The target is the protein-export chaperone SecB from Eubacteriales.

Target sequence: MESAFQYKKPYLQKVDYLINKEFDPKGKSSVEIQVNMSVELNKDSELSEATVALHVEIGEKDERSPYYIAVTEEARFKWDSGLTEEQIDRLLNQNAPTLLLSYIRPLVSQLTASSPYGAYDIPFMNFTERR

Starting nanobody, numbered sequentially along the chain: QVQLQESGGGLVQAGGSLRLSCAASGRTDSIAAVGWFRQAPGTEREFVAAILWVFGPTYYADSVKGRFTISIDKAKNTVYLQMNSLKPEDTAVYYCAALSYDESGNPSNYWGQGTQVTVSS

Modelled complex:
């Protein structure tokens, strides 16, 4: 299975990082940071390859957020003829974005750690939920 | 749906080693990632390690890096956590968790029942 579906090392396609110097955390009991994600998939079934890009936006550009961060990671994926179309679609729509997020998470942690407001770690989705 | 069963917990002296197992069954072809979490009395559940099911990259909490190793045997649908150089602060109930997606792309979490690890001085 691993040898039948392969990826090239993801690369950083785009990064925007802006801090809101007017943000004041001291007057607030808590701050919720908006996180939005979207996926772009370009599949070439004749060549048995695809490009998947994950775009993640964190925060807002206004004073209610400590920062605005937009990051896009992209990778190429290839597969052998041994996989069914259902398996290929599952891998591209589910596993590929999960891989790309795993590359975005440390980048966001490093960028936010450099801010005056402290580090933010994108949680492993659903792994932080209580039983 | 996915079912997870942990095993391998127990009592060990500081400096010792244990290997935890997490056996997955059910719709295992829908699993995207598996992780280990732990919870000591009076604390919140914390992330320990994760592995991506298909691609294999691994991730570790800073407190366990260099001591713990997560791995997968896909033929057995089993994820392992090798815990070396154990410390009393590693004492906790360890939970296995799976991130799974349905055909509509909706994520779901599945948790095991937990296995106790106790590290004595």
């Amino acid at each position: 299975m691993e040898s039948a579906f392969q990826y090239k090392k993801p690369y950083l396609q785009k990064v925007d990082y802006l801090i809101n110097k007017e943000f004041d955390p001291k007057g607030k009991s808590s701050v919720e940071i908006q996180v939005n994600m979207s996926v772009e998939l370009n599949k070439d079934s004749e060549l048995s390859e695809a490009t998947v890009a994950l775009h993640v936006e964190i925060g807002e550009k206004d004073e209610r957020s400590p920062y605005y961060i937009a990051v896009t990671e992209e990778a190429r994926f290839k597969w052998d003829s041994g996989l069914t179309e259902e398996q290929i679609d599952r891998l591209l729509n589910q596993n590929a974005p999960t891989l790309l997020l795993s590359y975005i998470r440390p980048l966001v942690s490093q960028l936010t750690a450099s801010s005056p407001y402290g580090a933010y770690d994108i949680p492993f989705m659903n792994f932080t939920e209580r039983r | 749906q996915v079912q997870l069963q942990e095993s391998g917990g127990g009592l060990v002296q500081a400096g010792g080693s244990l290997r935890l197992s997490c056996a997955a069954s059910g719709r295992t072809d829908s699993i995207a990632a598996v992780g280990w979490f732990r919870q000591a009395p009076g604390t919140e559940r914390e992330f320990v390690a994760a592995i991506l099911w298909v691609f294999g990259p691994t991730y570790y909490a800073d407190s366990v890096k260099g001591r713990f190793t997560i791995s997968i045997d896909k033929a057995k649908n089993t994820v392992y956590l090798q815990m070396n150089s154990l410390k009393p602060e590693d004492t906790a109930v360890y939970y296995c968790a799976a991130l799974s997606y349905d055909e509509s792309g909706n994520p779901s979490n599945y948790w095991g029942q937990g296995t106790q690890v106790t590290v004595s001085s």

All structures and changes in binding described here are computed predictions rather than experimental observations.

## Candidate 1

Problem: Binder Y59 in CDR2 hydrogen-bonds to target S102 and rests against target F124, while binder A98 in CDR3 grazes target F127. What does Y59W+A98L do?

Solution: The pair is predicted to impair binding, so the starting nanobody remains the parent sequence. No reliable complex emerges. Both side chains grow and may crowd the interface, but their effects cannot be separated.

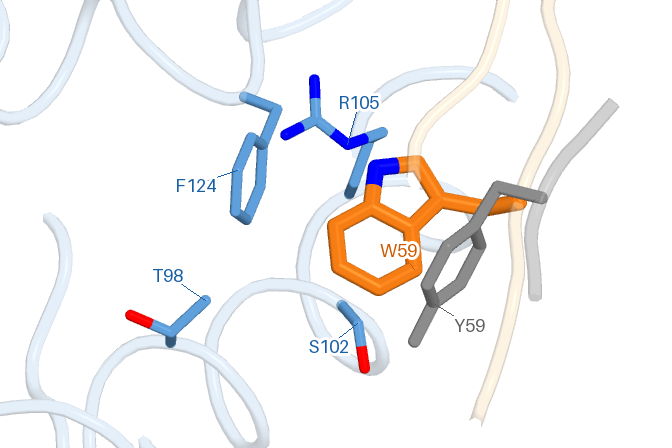
Y59W near target S102, R105 and F124, with the old side chain gray, the new one orange and target residues blue. Only one of the repeated predictions is pictured each time, with dashes for its possible hydrogen bonds; only those that persist from model to model count as bonds in the text.

## Candidate 2

Problem: Binder A33 in CDR1 has no consistent contact with the target. How does A33E fare?

Solution: Predicted binding is essentially unchanged, and the mutation is set aside. E33 forms a salt bridge with target R105 and touches target T98 and F124. The cost of taking a carboxylate out of water may offset the charge pairing.

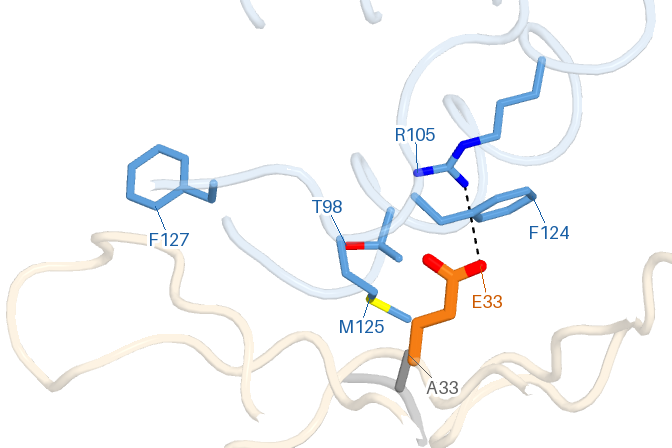
A33E with target T98, R105 and F124.

## Candidate 3

Problem: Binder Y59 contacts target S102 and F124, and binder Y101 in CDR3 lies against target Q94. What follows from Y59T+Y101R?

Solution: This candidate is predicted to impair binding and is dropped. Its placement is uncertain. Two aromatic surfaces are lost, one to a short side chain and one to a positive charge, and either change could be responsible.

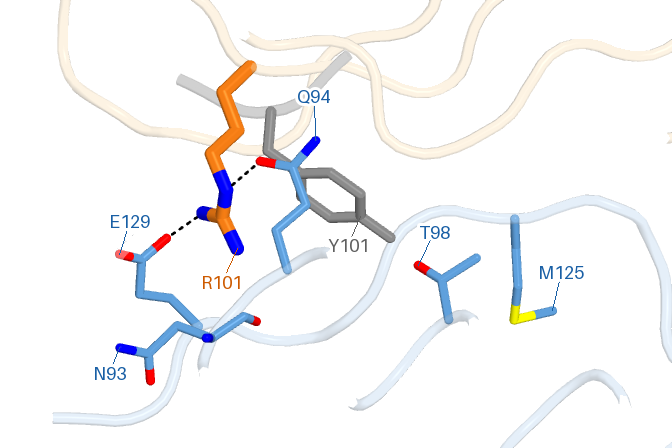
Y101R near target Q94, T98 and M125.

## Candidate 4

Problem: Binder L52 in CDR2 meets target L99, and binder P107 in CDR3 has no lasting target contact. What is expected of L52F+P107G?

Solution: The mutations are predicted to impair binding, give no dependable pose, and are discarded. Phenylalanine may be too bulky against the target helix, or glycine may loosen CDR3.

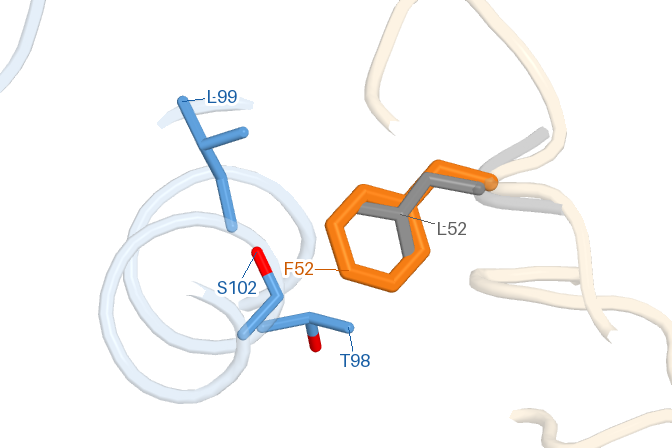
L52F beside target T98, L99 and S102, with the variant overlaid on the parent's pose.

## Candidate 5

Problem: Binder L52 touches target L99, and binder Y59 touches target S102 and F124. How does L52N+Y59L compare with the parent sequence?

Solution: It is predicted to impair binding and is not kept. The model cannot place it with confidence. Asparagine is a poor partner for a leucine, and leucine cannot supply tyrosine's hydrogen bond, so both are plausible causes.

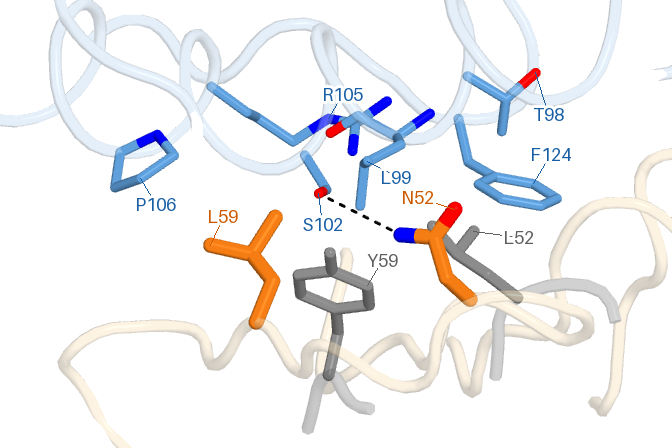
L52N+Y59L near target L99, S102 and F124.

## Candidate 6

Problem: Binder P57 in CDR2 brushes target Y7 and L99, and binder Y101 leans on target Q94. What is the effect of P57I+Y101F?

Solution: Together they are predicted to improve binding, and both enter the parent sequence. I57 and F101 keep much the same contacts as their predecessors. Elsewhere, binder D29 reaches target R90, while binder F55 loses target A96. Position 101 may prefer a ring without a hydroxyl, though this pair alone cannot show it.

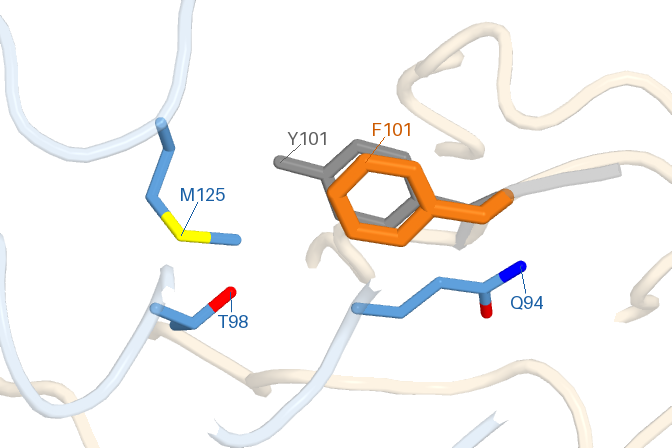
Y101F with target Q94, T98 and M125.

## Candidate 7

Problem: In the new parent sequence, binder P107 sits against target F127. What happens with P107A?

Solution: Alanine is predicted to impair binding, so proline stays. The complex is no longer convincingly modelled. Proline probably contributes both a nonpolar surface and a restraint on the CDR3 backbone.

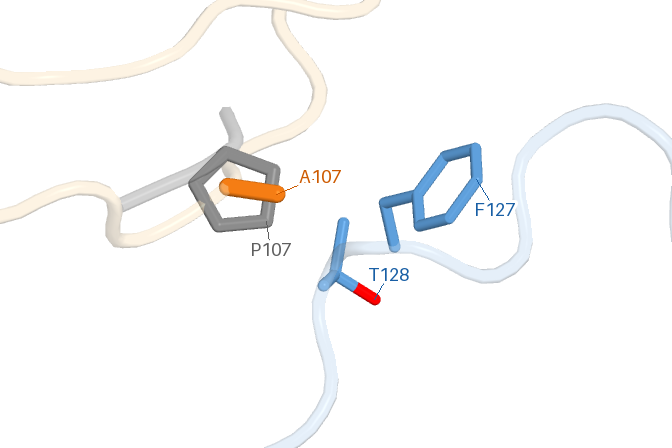
P107A near target F127 and T128.

## Candidate 8

Problem: Binder A33 now skims target M125, and binder N109 in CDR3 lightly touches the target loop from M125 to E129. What does A33E+N109V do?

Solution: This combination is predicted to improve binding and becomes the parent sequence. E33 lies against target T98 and F124, and V109 against target M125. Binder L52 gains target T98 and S102, and binder F37 shifts from target M125 to F124, while binder A32 and F47 lose contacts. Valine plausibly suits this hydrophobic loop. A33E alone was neutral in an earlier parent, which hints at N109V or the pairing, but valine is never tested alone.

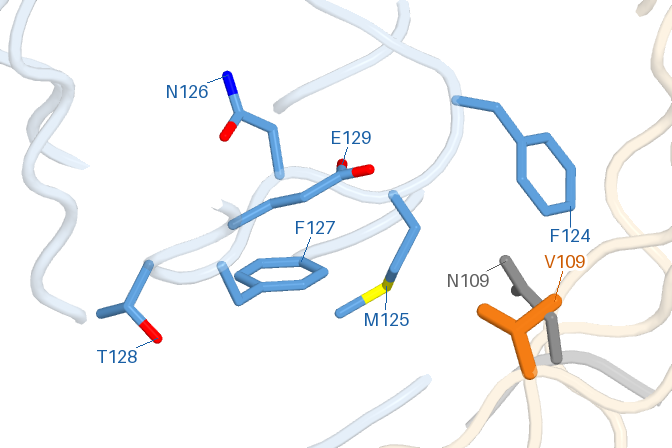
N109V beside the target loop from F124 to E129.

## Candidate 9

Problem: Binder F55 in CDR2 nestles among target F5, Y7, N95 and L99, and binder A97 in CDR3 just reaches target F124. How does F55Q+A97F fare?

Solution: It is predicted to impair binding severely and is rejected, with no trustworthy pose. Glutamine puts a polar group in a largely hydrophobic pocket, and a ring at 97 may not fit. Either could account for the loss.

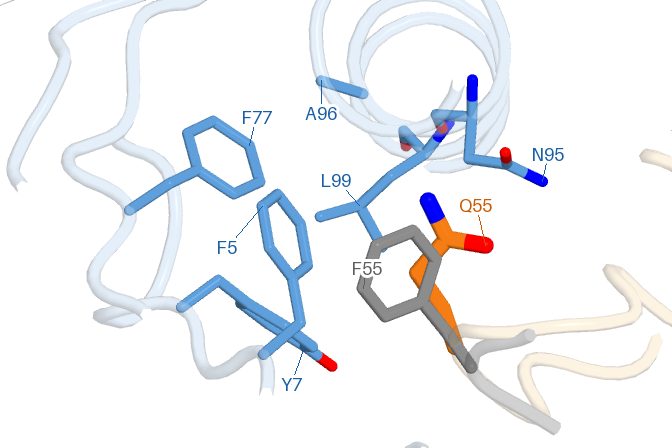
F55Q among target F5, Y7, N95 and L99, with the variant overlaid on the parent's pose.

## Candidate 10

Problem: Binder F101 contacts target Q94 and F127. What is the result of F101Y?

Solution: Restoring tyrosine is predicted to impair binding, and phenylalanine is retained. Y101 keeps target Q94, touches N126 and hydrogen-bonds to the F127 backbone, but no longer packs against F127. The nonpolar contact seems worth more than the new bond, which supports a role for Y101F in candidate 6.

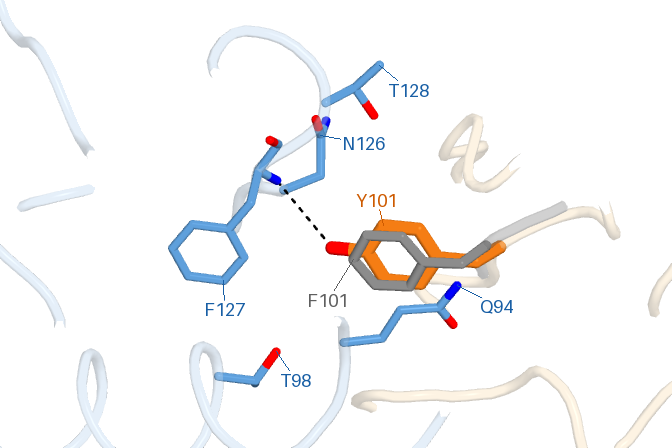
F101Y with target Q94, N126 and F127.

## Candidate 11

Problem: Binder P107 now rests on target M125. What does P107A do in this parent sequence?

Solution: The mutation is again predicted to impair binding and is left out. A107 only grazes target T128, and binder I57 loses target L99. Seen in two backgrounds, the result suggests that proline's ring or rigidity helps CDR3 meet the target loop.

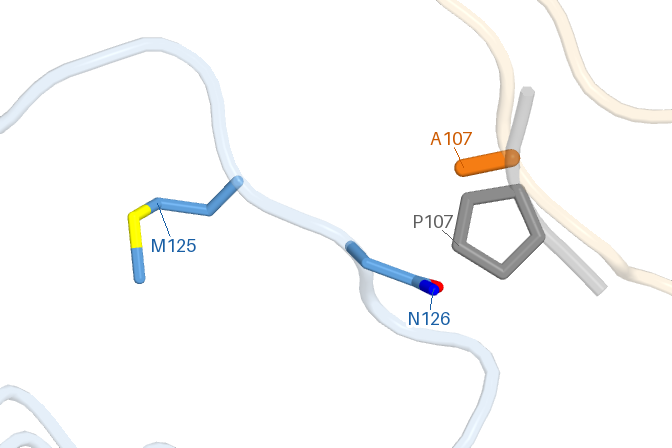
P107A near target M125 and N126.

## Candidate 12

Problem: Binder A32 in CDR1 lightly touches target N95 and T98, and binder F101 meets target Q94 and F127. What comes of A32S+F101Y?

Solution: The pair is predicted to impair binding greatly, and the parent sequence stands. S32 keeps the same faint contacts, Y101 loses target F127, and several CDR2 contacts rearrange. The drop exceeds that of F101Y alone, so serine probably adds a cost, although its own contacts do not explain why.

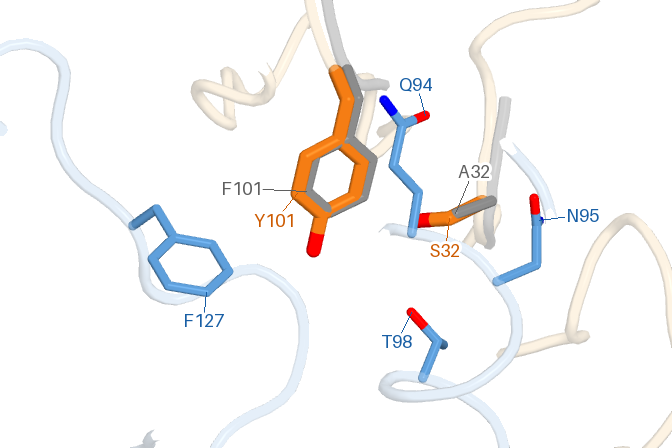
A32S+F101Y with target Q94, N95, T98 and F127.

## Candidate 13

Problem: Binder L52 lies along target T98, L99 and S102, and binder V54 in CDR2 meets target L91 and N95. How does L52R+V54Y compare?

Solution: These mutations are predicted to impair binding sharply and are discarded. No credible complex is found. A long, charged side chain and a large ring both seem ill suited to close packing against the target helices.

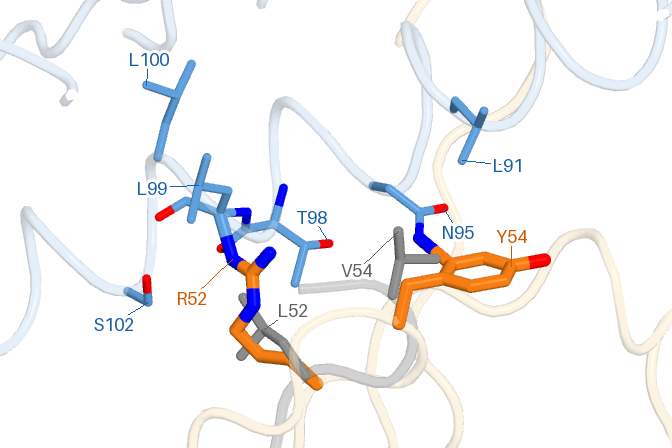
L52R+V54Y near target L91, N95, L99 and S102.

## Candidate 14

Problem: Binder A97 is in slight contact with target F124, and binder F101 touches target Q94 and F127. What is expected of A97V+F101L?

Solution: The candidate is predicted to impair binding heavily and is dropped, its pose unresolved. Both positions stay hydrophobic, so shape is the likelier issue: valine may crowd its neighbours, or leucine may fail to replace the flat ring.

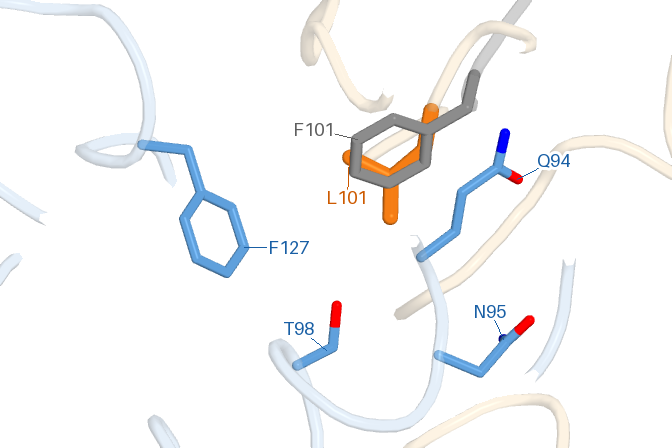
F101L near target Q94, T98 and F127.

## Candidate 15

Problem: Binder G35 in CDR1 brushes target F124, and binder F55 sits among target F5, Y7, N95 and L99. What does G35F+F55Y do?

Solution: It is predicted to impair binding by a wide margin and is not adopted. The binder's position becomes uncertain. A ring at 35 may take space that target F124 needs, or the hydroxyl at 55 may be buried without a partner.

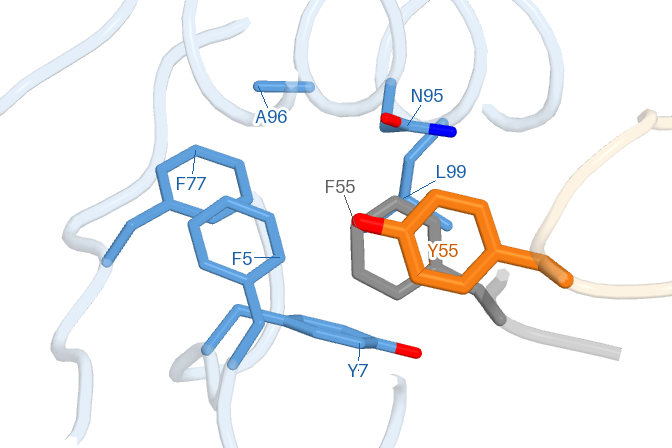
F55Y among target F5, Y7, F77 and L99.

## Candidate 16

Problem: Binder V54 rests against target L91 and N95. What is the effect of V54P?

Solution: Proline is predicted to impair binding drastically, so valine remains. No reliable pose is obtained. Proline removes a backbone NH and restricts the chain, which may distort the turn that presents binder F55.

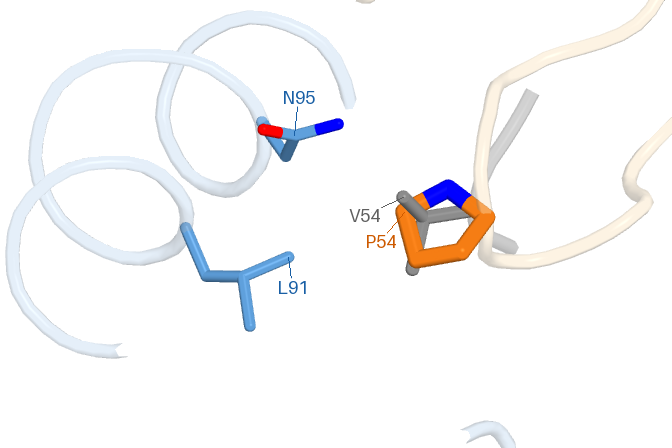
V54P beside target L91 and N95.

## Candidate 17

Problem: Binder T58 in CDR2 makes no persistent contact with the target. How does T58P fare?

Solution: This mutation is predicted to improve binding and joins the parent sequence. P58 also stays clear of the target. Binder F47 regains target F124, while binder E33, I57 and K74 lose contact with target T98, L99 and E2, respectively. The contacts do not explain the gain, though proline may steady CDR2 in a useful shape.

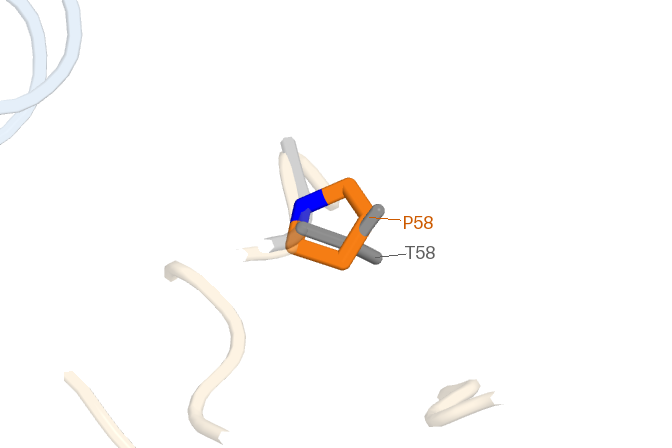
T58P, with no target residue close enough to be drawn.

## The design and its target

The best design is candidate 17, which carries A33E+P57I+T58P+Y101F+N109V. It is predicted to improve binding greatly over the starting nanobody, and its interface is modelled with confidence.

Final sequence: QVQLQESGGGLVQAGGSLRLSCAASGRTDSIAEVGWFRQAPGTEREFVAAILWVFGIPYYADSVKGRFTISIDKAKNTVYLQMNSLKPEDTAVYYCAALSFDESGNPSVYWGQGTQVTVSS

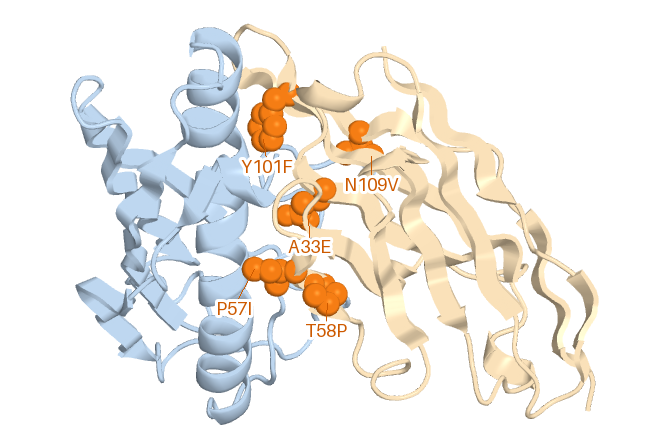
The final complex, with the target pale blue, the binder pale orange and the mutated side chains as orange spheres.

The predictions favor nonpolar cover for two target regions. On the helices and neighbouring strand, binder F55 fills the pocket of target F5, Y7, N95 and L99, flanked by the medium-sized aliphatic binder residues L52 and V54. On the target loop, F124 is surrounded by binder F37, F47, A50, L99 and V109, with V109 also reaching M125. Target F127 meets binder L99, F101 and P107.

Polar partners complete the modelled interface. Binder D29 pairs with target R90, and binder E33 and Y59 engage target R105, although the E33 salt bridge brings no predicted gain when introduced alone.

Single mutations give the firmest guidance: the predictions favor phenylalanine over tyrosine at binder position 101, proline at 58 and 107, and valine over proline at 54. With less certainty, since the evidence comes from pairs, they favor keeping binder L52, F55 and Y59, and avoiding extra bulk at binder positions 35 and 97 or a hydroxyl at 32.